The target is a bacterial SUF system NifU family Fe-S cluster assembly protein.

Target sequence: MDDLSDLYQEIILAHNKRPRNSEPLDPCTCSAEGSNPLCGDQLTVYVRKSEDTLDEVACETDGCAISRASGSIMTTMVSGKKTSEVETLIEETKTLLTGDEEPEVDLVEHGDMAALVGVRKFPARIKCATLAWHALEAALKGENEASTE

Starting binder: GMPERLVRYYFRAGDKQAEKYKKKNGGKHEKKIDKLLKDFEKKVEDIYDDYKKDMKKAKENGDSEDVKEDIQEKMSEDLWKAAKDFIKDLKKLQ

Modelled complex:
């Protein structure tokens, strides 16, 4: 499936070259830093929240292409969503990337996160792909930091 | 490039979903499923045509790379939404 593999690589490249929502939010309601010591990734997730809705989510990254792409994709999936939907999406995405069984994925069901599921073959890259989602979770819980250790 | 690969992906995904739901329904609703598929395929074509038109205009106007990347991203988002709507309509036939 060279065509599908090429498509996934192009999706990752696009998000890495121009990350969505990549600048800090000011003002923001909550934020959290994330770090992955194995690859040196660092990022910060910013959330502007009203009532039960994430009005805007941003992720500023300094790290590898996978963490940058994951942060970009995450912001596009969660911005404008209800907090409860986002909490569900966090858990679903963590399971998608880290679960014991390899999931069946496609762009229809999982959006651009489908392009990142191949990281499951490389344990260190799993942490790159999940870091933004852990930081988002930390921010929503009122915590200032998340780590993939 | 990526726009054409994405369009091909969604055409194949539409075919796969239509076949899946025909099997789930034991052959019932075949005409309705075929119509939903044709409507979805028309939406994919329209989204791609809008992309090409918008990109041509952006290039002619000398618009920034950010504007061109916004156009591509909009196409990707529109395709994904169209596919989710198609699946939702298929589920209503069960």
């Amino acid at each position: 499936m060279d065509d599908l593999s090429d498509l996934y690589q192009e999706i990752i490249l696009a998000h890495n070259k121009r990350p969505r929502n990549s600048e800090p939010l000011d003002p923001c309601t909550c934020s959290a830093e994330g770090s992955n010591p194995l690859c040196g990734d660092q990022l910060t997730v910013y959330v502007r929240k009203s009532e039960d809705t994430l009005d805007e989510v941003a992720c500023e990254t300094d790290g590898c292409a996978i963490s940058r792409a994951s942060g970009s994709i995450m912001t596009t999936m969660v911005s404008g969503k209800k907090t409860s939907e986002v909490e569900t999406l966090i858990e679903e995405t963590k399971t998608l990337l880290t679960g014991d069984e390899e999931p069946e994925v496609d762009l229809v069901e999982h959006g651009d996160m489908a392009a990142l599921v191949g990281v499951r073959k490389f344990p260190a890259r799993i942490k790159c792909a999940t870091l933004a989602w852990h930081a988002l979770e930390a921010a929503l819980k009122g915590e200032n930091e998340a780590s993939t250790e | 490039g990526m726009p054409e690969r994405l369009v091909r992906y969604y055409f194949r995904a539409g075919d796969k979903q239509a076949e899946k739901y025909k099997k789930k329904n034991g052959g019932k609703h075949e005409k309705k499923i075929d119509k939903l598929l044709k409507d979805f395929e028309k939406k994919v074509e329209d989204i791609y045509d809008d992309y090409k038109k918008d990109m041509k205009k952006a290039k002619e106007n000398g618009d920034s790379e950010d504007v061109k990347e916004d156009i591509q991203e909009k196409m990707s988002e529109d395709l994904w939404k169209a596919a989710k709507d198609f699946i939702k309509d298929l589920k209503k036939l069960q």

All structures and binding effects described here are computed predictions, not measurements.

## Round 1

What does M2K do, replacing a binder methionine in helix 1 that packs on target E10 and I11 and makes a backbone hydrogen bond with E10? It is predicted to diminish binding. No reliable pose emerges, perhaps because this spot needs a nonpolar side chain.

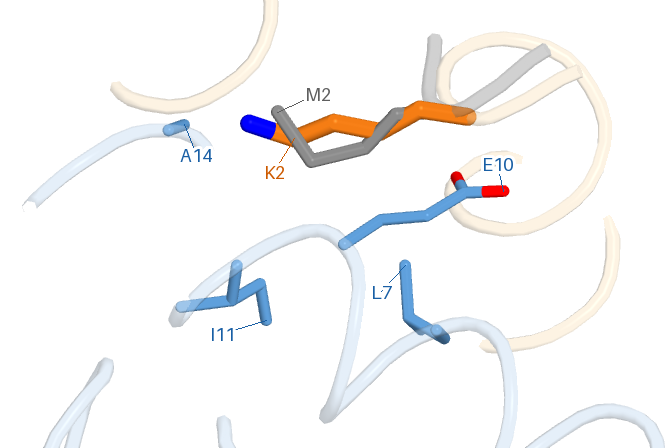
M2K near target L7, E10, I11 and A14, with the old side chain gray, the new orange and the target blue. Each close-up shows one of several predicted models, with close polar atoms joined by dashes; the text follows the consensus of the predictions, so the two can differ.

## Round 2

How does A13S+E69L fare, given that A13 grazes target V108 and E69, in helix 3, forms a salt bridge with target R18? Predicted binding is improved, making this the working design. S13 still grazes V108, L69 packs on R18, and binder D66 now pairs with that arginine. Leucine may suit arginine's hydrocarbon stem, though neither substitution is tested alone.

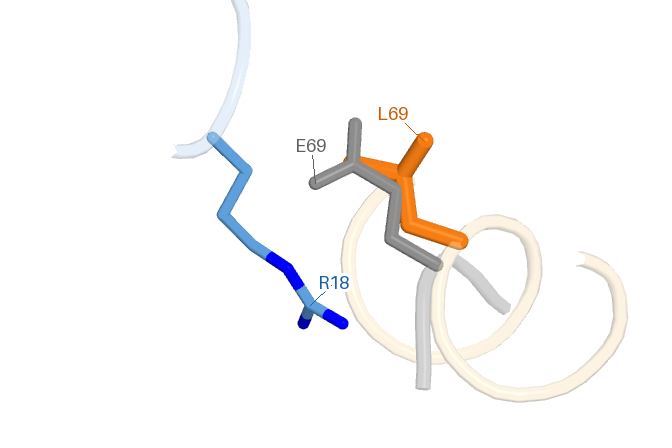
E69L beside target R18.

## Round 3

Binder L6 rests against target L7, so what follows from L6F? The substitution is predicted to be strongly deleterious. The complex has no dependable pose, suggesting that the ring is too bulky here.

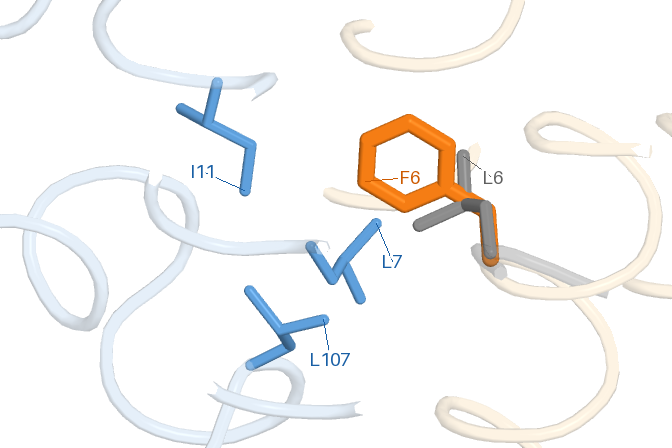
L6F with target L7, I11 and L107.

## Round 4

What if L69D puts an acid where leucine packs on target R18? Predicted binding is reduced. D69 forms salt bridges with target K17 and R18, but binder R5 and Y9 lose contacts. Exposed charge pairs may not repay the loss of nonpolar surface.

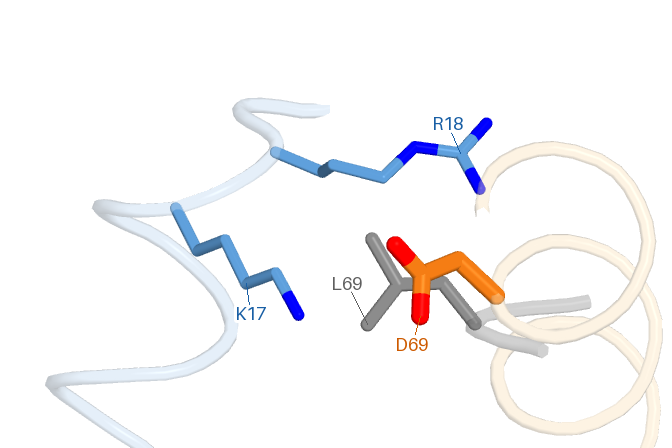
L69D with target K17 and R18.

## Round 5

What comes of R8W+D70N, which replaces salt-bridge partners of target D3 and R18, respectively? The pair is predicted to diminish binding sharply, and the pose becomes uncertain. Losing complementary charges is a plausible cause, but either substitution could be responsible.

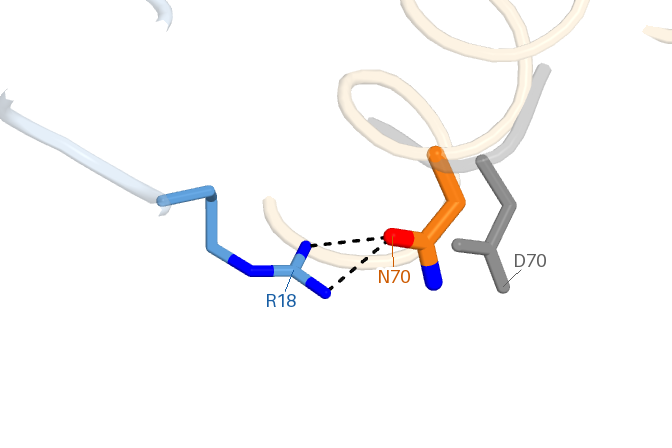
D70N beside target R18.

## Round 6

What about M2F+R12K+L69D, where M2 touches target E10 and I11, R12 pairs with target D3, and L69 lies on target R18? The combination is predicted to be neutral and is not kept. F2 adds packing on target L7, K12 has no lasting contact, and D69 again pairs with K17 and R18. The ring may offset the cost of D69.

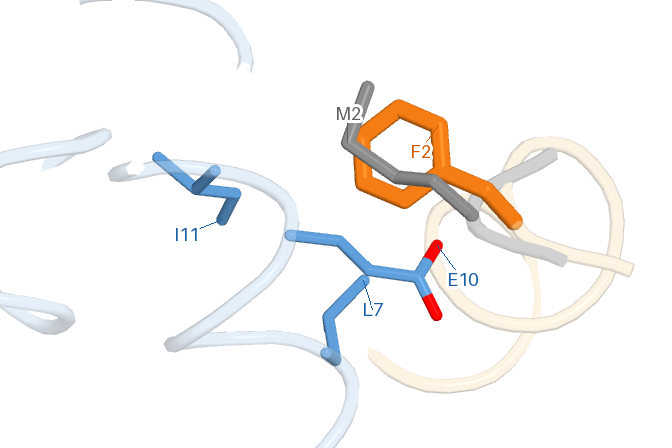
M2F with target L7, E10 and I11.

## Round 7

How does L6N affect the leucine contact with target L7? Predicted binding is greatly reduced, with no trustworthy pose. Taken with L6F, this suggests that position 6 needs both nonpolar character and a leucine-like shape.

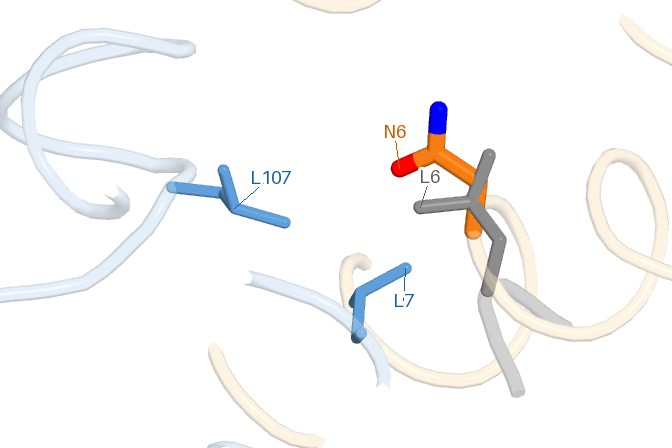
L6N near target L7 and L107.

## Round 8

Binder E73 pairs with target R18 and packs on target R20, so what does E73A change? It is predicted to be deleterious. Alanine still touches R20, but the salt bridge is gone and helix 1 loses contacts too. These arginines probably favor an acidic partner here.

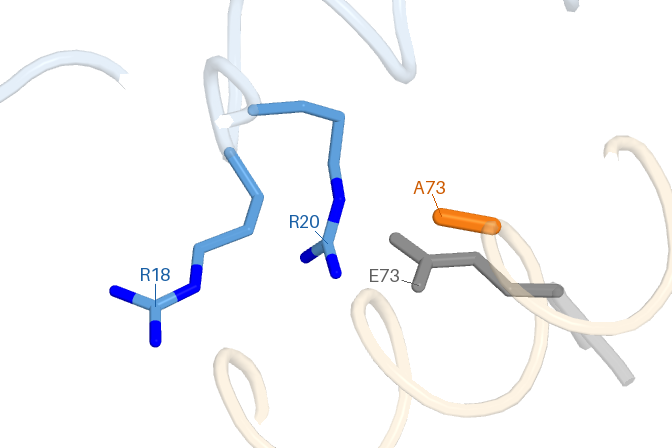
E73A with target R18 and R20.

## Round 9

What happens with W80R, in helix 3, where tryptophan hydrogen-bonds to the backbone of target V108? It is predicted to boost binding and joins the working design. R80 hydrogen-bonds to the backbone of target L107, V108 and E109 and packs on V108 and G111. Its branched tip likely suits this cluster of carbonyls.

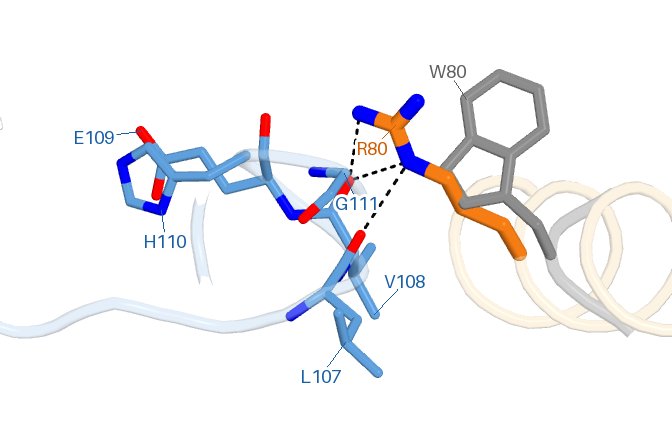
W80R beside target L107 through G111.

## Round 10

How does M2F+D15K+K81Q compare, when only M2 has steady contacts, with target E10 and I11? The set is predicted to be beneficial and is carried forward. F2 packs on target L7 and E10, while binder K15 and Q81 stay clear. The ring may help, as may extra positive charge toward an acidic target, but their shares are unresolved.

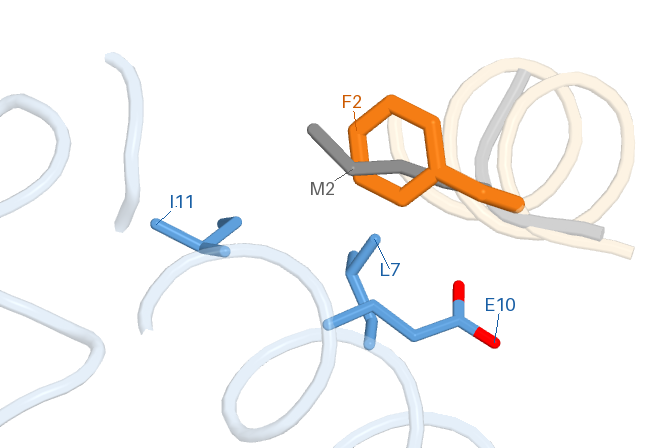
M2F against target L7, E10 and I11.

## Round 11

What does E77D do to a helix 3 glutamate that currently has no stable target contact? Predicted binding is reduced. D77 gains a salt bridge with target R20, but the binder shifts and its R5 loses contact with target D3 and D6. The shift may cost more than the new pair returns.

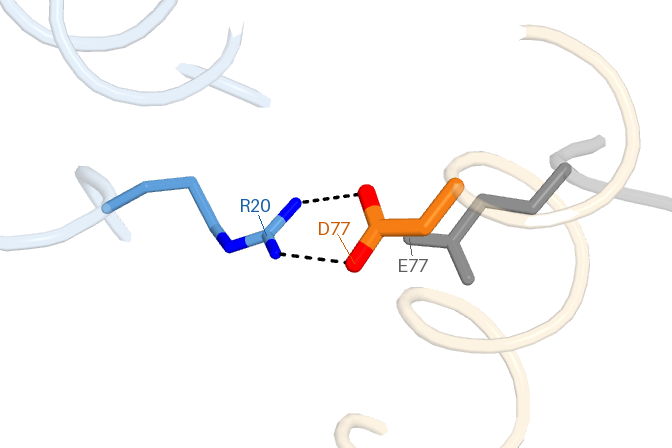
E77D beside target R20.

## Round 12

What is the effect of K23R+K24L+D78N, at helix 1 and helix 3 positions that make no persistent target contact? It is predicted to be highly deleterious. The new residues also stay clear, and binder R80 loses its packing on target G111. The contacts do not explain so large a drop.

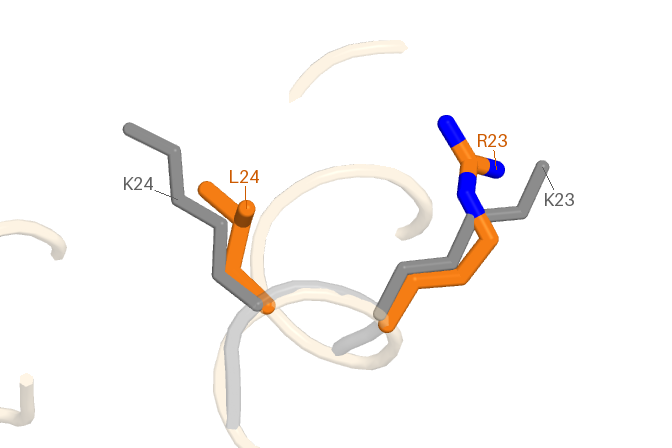
K23R and K24L, with the old binder laid onto the new pose and no target residue close enough to draw.

## Round 13

Binder R80 hydrogen-bonds to the backbone of target L107 and V108, so how does R80K fare? It is predicted to diminish binding. Lysine gives up those bonds and pairs with target D112. Positive charge alone seems insufficient, and arginine's broader hydrogen-bonding tip probably matters.

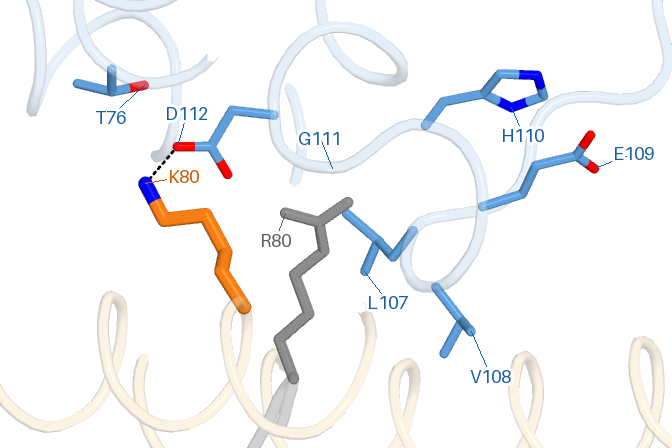
R80K with target T76 and L107 through D112.

## Round 14

What about E30D, at a helix 2 position with no steady target contact? Predicted binding is essentially unchanged, and the working design stays as it is. D30 also stays clear, so keeping the charge here probably disturbs little.

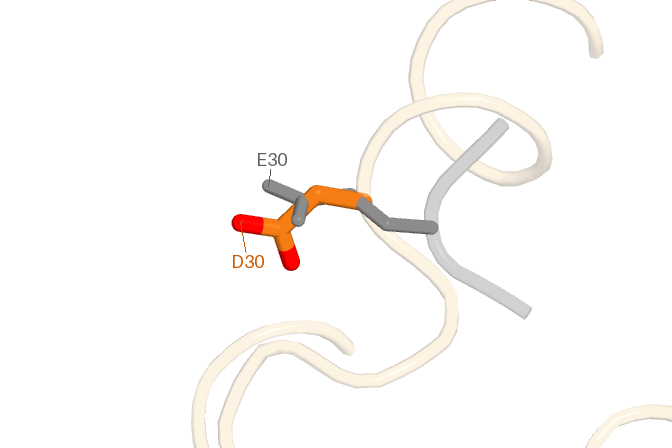
E30D, with no target residue close enough to draw.

## Round 15

What follows from E73D+K84R in helix 3, where E73 pairs with target R18 and K84 just brushes target V108? The pair is predicted to be neutral and is set aside. The pose shifts, with D73 keeping the salt bridge and packing on target R20, while R84 sits near the like charge of target K81. Either acid may serve at 73, though opposing effects could cancel.

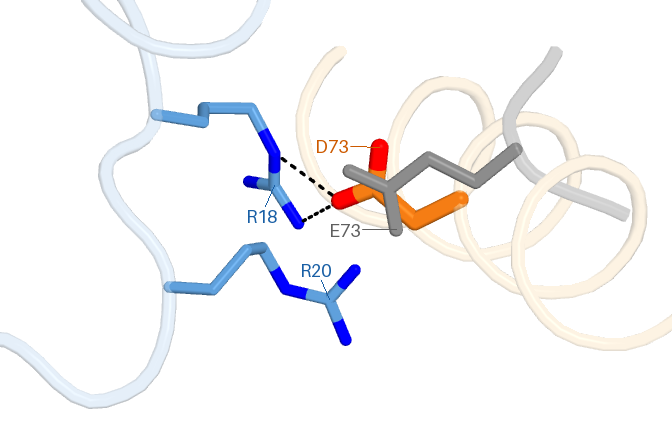
E73D with target R18 and R20.

## Round 16

What does K84W make of the same lysine, which only skims target V108? Predicted binding is improved, giving a new working design. W84 packs on target K81 and E85, probably using their hydrocarbon stems. The pose shifts, so binder Y10 reaches target L107 and binder Q17 hydrogen-bonds to target D106, while binder R5 loses salt bridges.

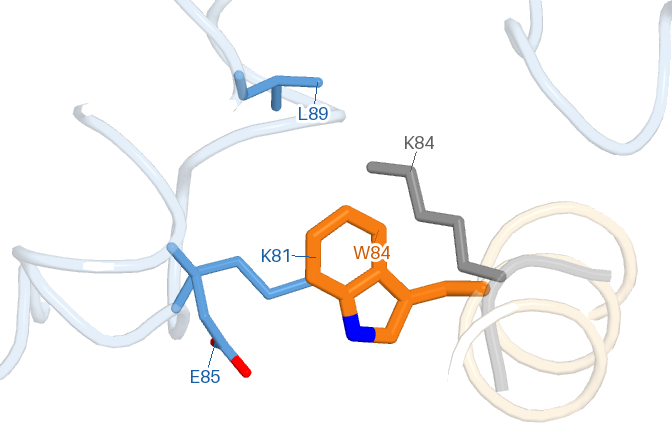
K84W with target K81, E85 and L89, the old binder laid onto the new pose.

## Round 17

How does F2L+S13V+W84K fare, when F2 packs on target L7, E10 and I11, S13 hydrogen-bonds to target D106 and V108, and W84 lies on target K81 and E85? It is predicted to be deleterious. In a shifted pose, L2 touches only E10, and V13 and K84 merely graze V108. Undoing K84W likely contributes, though the smaller residue at 2 and the missing hydroxyl at 13 may also matter.

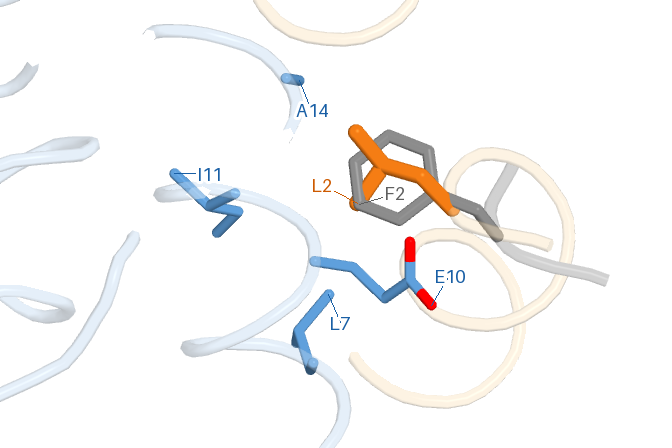
F2L with target L7, E10, I11 and A14.

## Round 18

What comes of K56A+M75L+E77D, in helices 2 and 3, where none of the old residues holds a target contact? Predicted binding is about the same, so the set is not adopted. A56 and L75 stay clear, and D77 again pairs with target R20, while binder R8 loses its salt bridge with target D3. Gains and losses may balance.

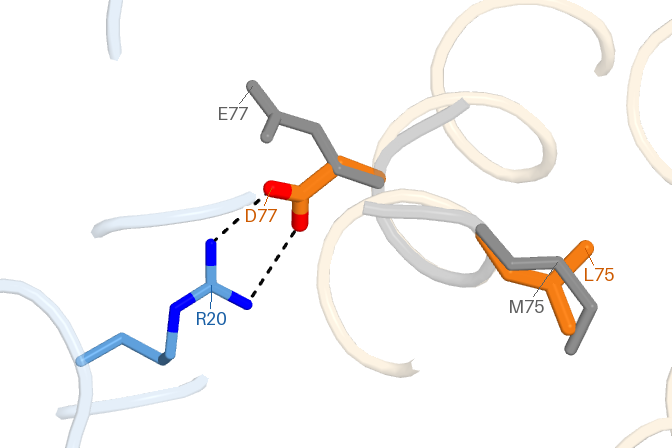
E77D and M75L, with target R20.

## What the target wants

The best design is the one from round 16, carrying M2F+A13S+D15K+E69L+W80R+K81Q+K84W, and its predicted binding is greatly improved over the start.

Final binder: GFPERLVRYYFRSGKKQAEKYKKKNGGKHEKKIDKLLKDFEKKVEDIYDDYKKDMKKAKENGDSEDVKLDIQEKMSEDLRQAAWDFIKDLKKLQ

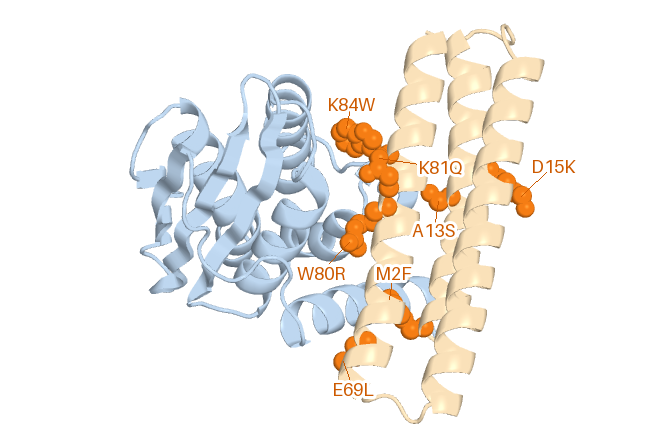
The final complex, with the target pale blue, the binder pale orange and side chains that differ from the start as orange spheres.

Along binder helix 1, the predictions favor nonpolar packing around target L7, with phenylalanine at 2, leucine at 6 and tyrosine at 9. Binder R5 and R8 pair with target E10 and D3. In the final model, binder Y10 packs on target L107 and V108, and the polar S13 and Q17 hydrogen-bond to target D106.

Along helix 3, they favor leucine at 69 and acids at 70 and 73, facing target R18 and R20. Arginine is preferred at 80, although its final contacts are with target T76 and D112 rather than the earlier backbone groups. Tryptophan suits position 84, against target K81 and E85.

The predictions argue against lysine at 2 or 80, phenylalanine or asparagine at 6, aspartate at 69 and alanine at 73. They also caution against assuming that an extra salt bridge helps, or that residues away from the interface can be changed freely.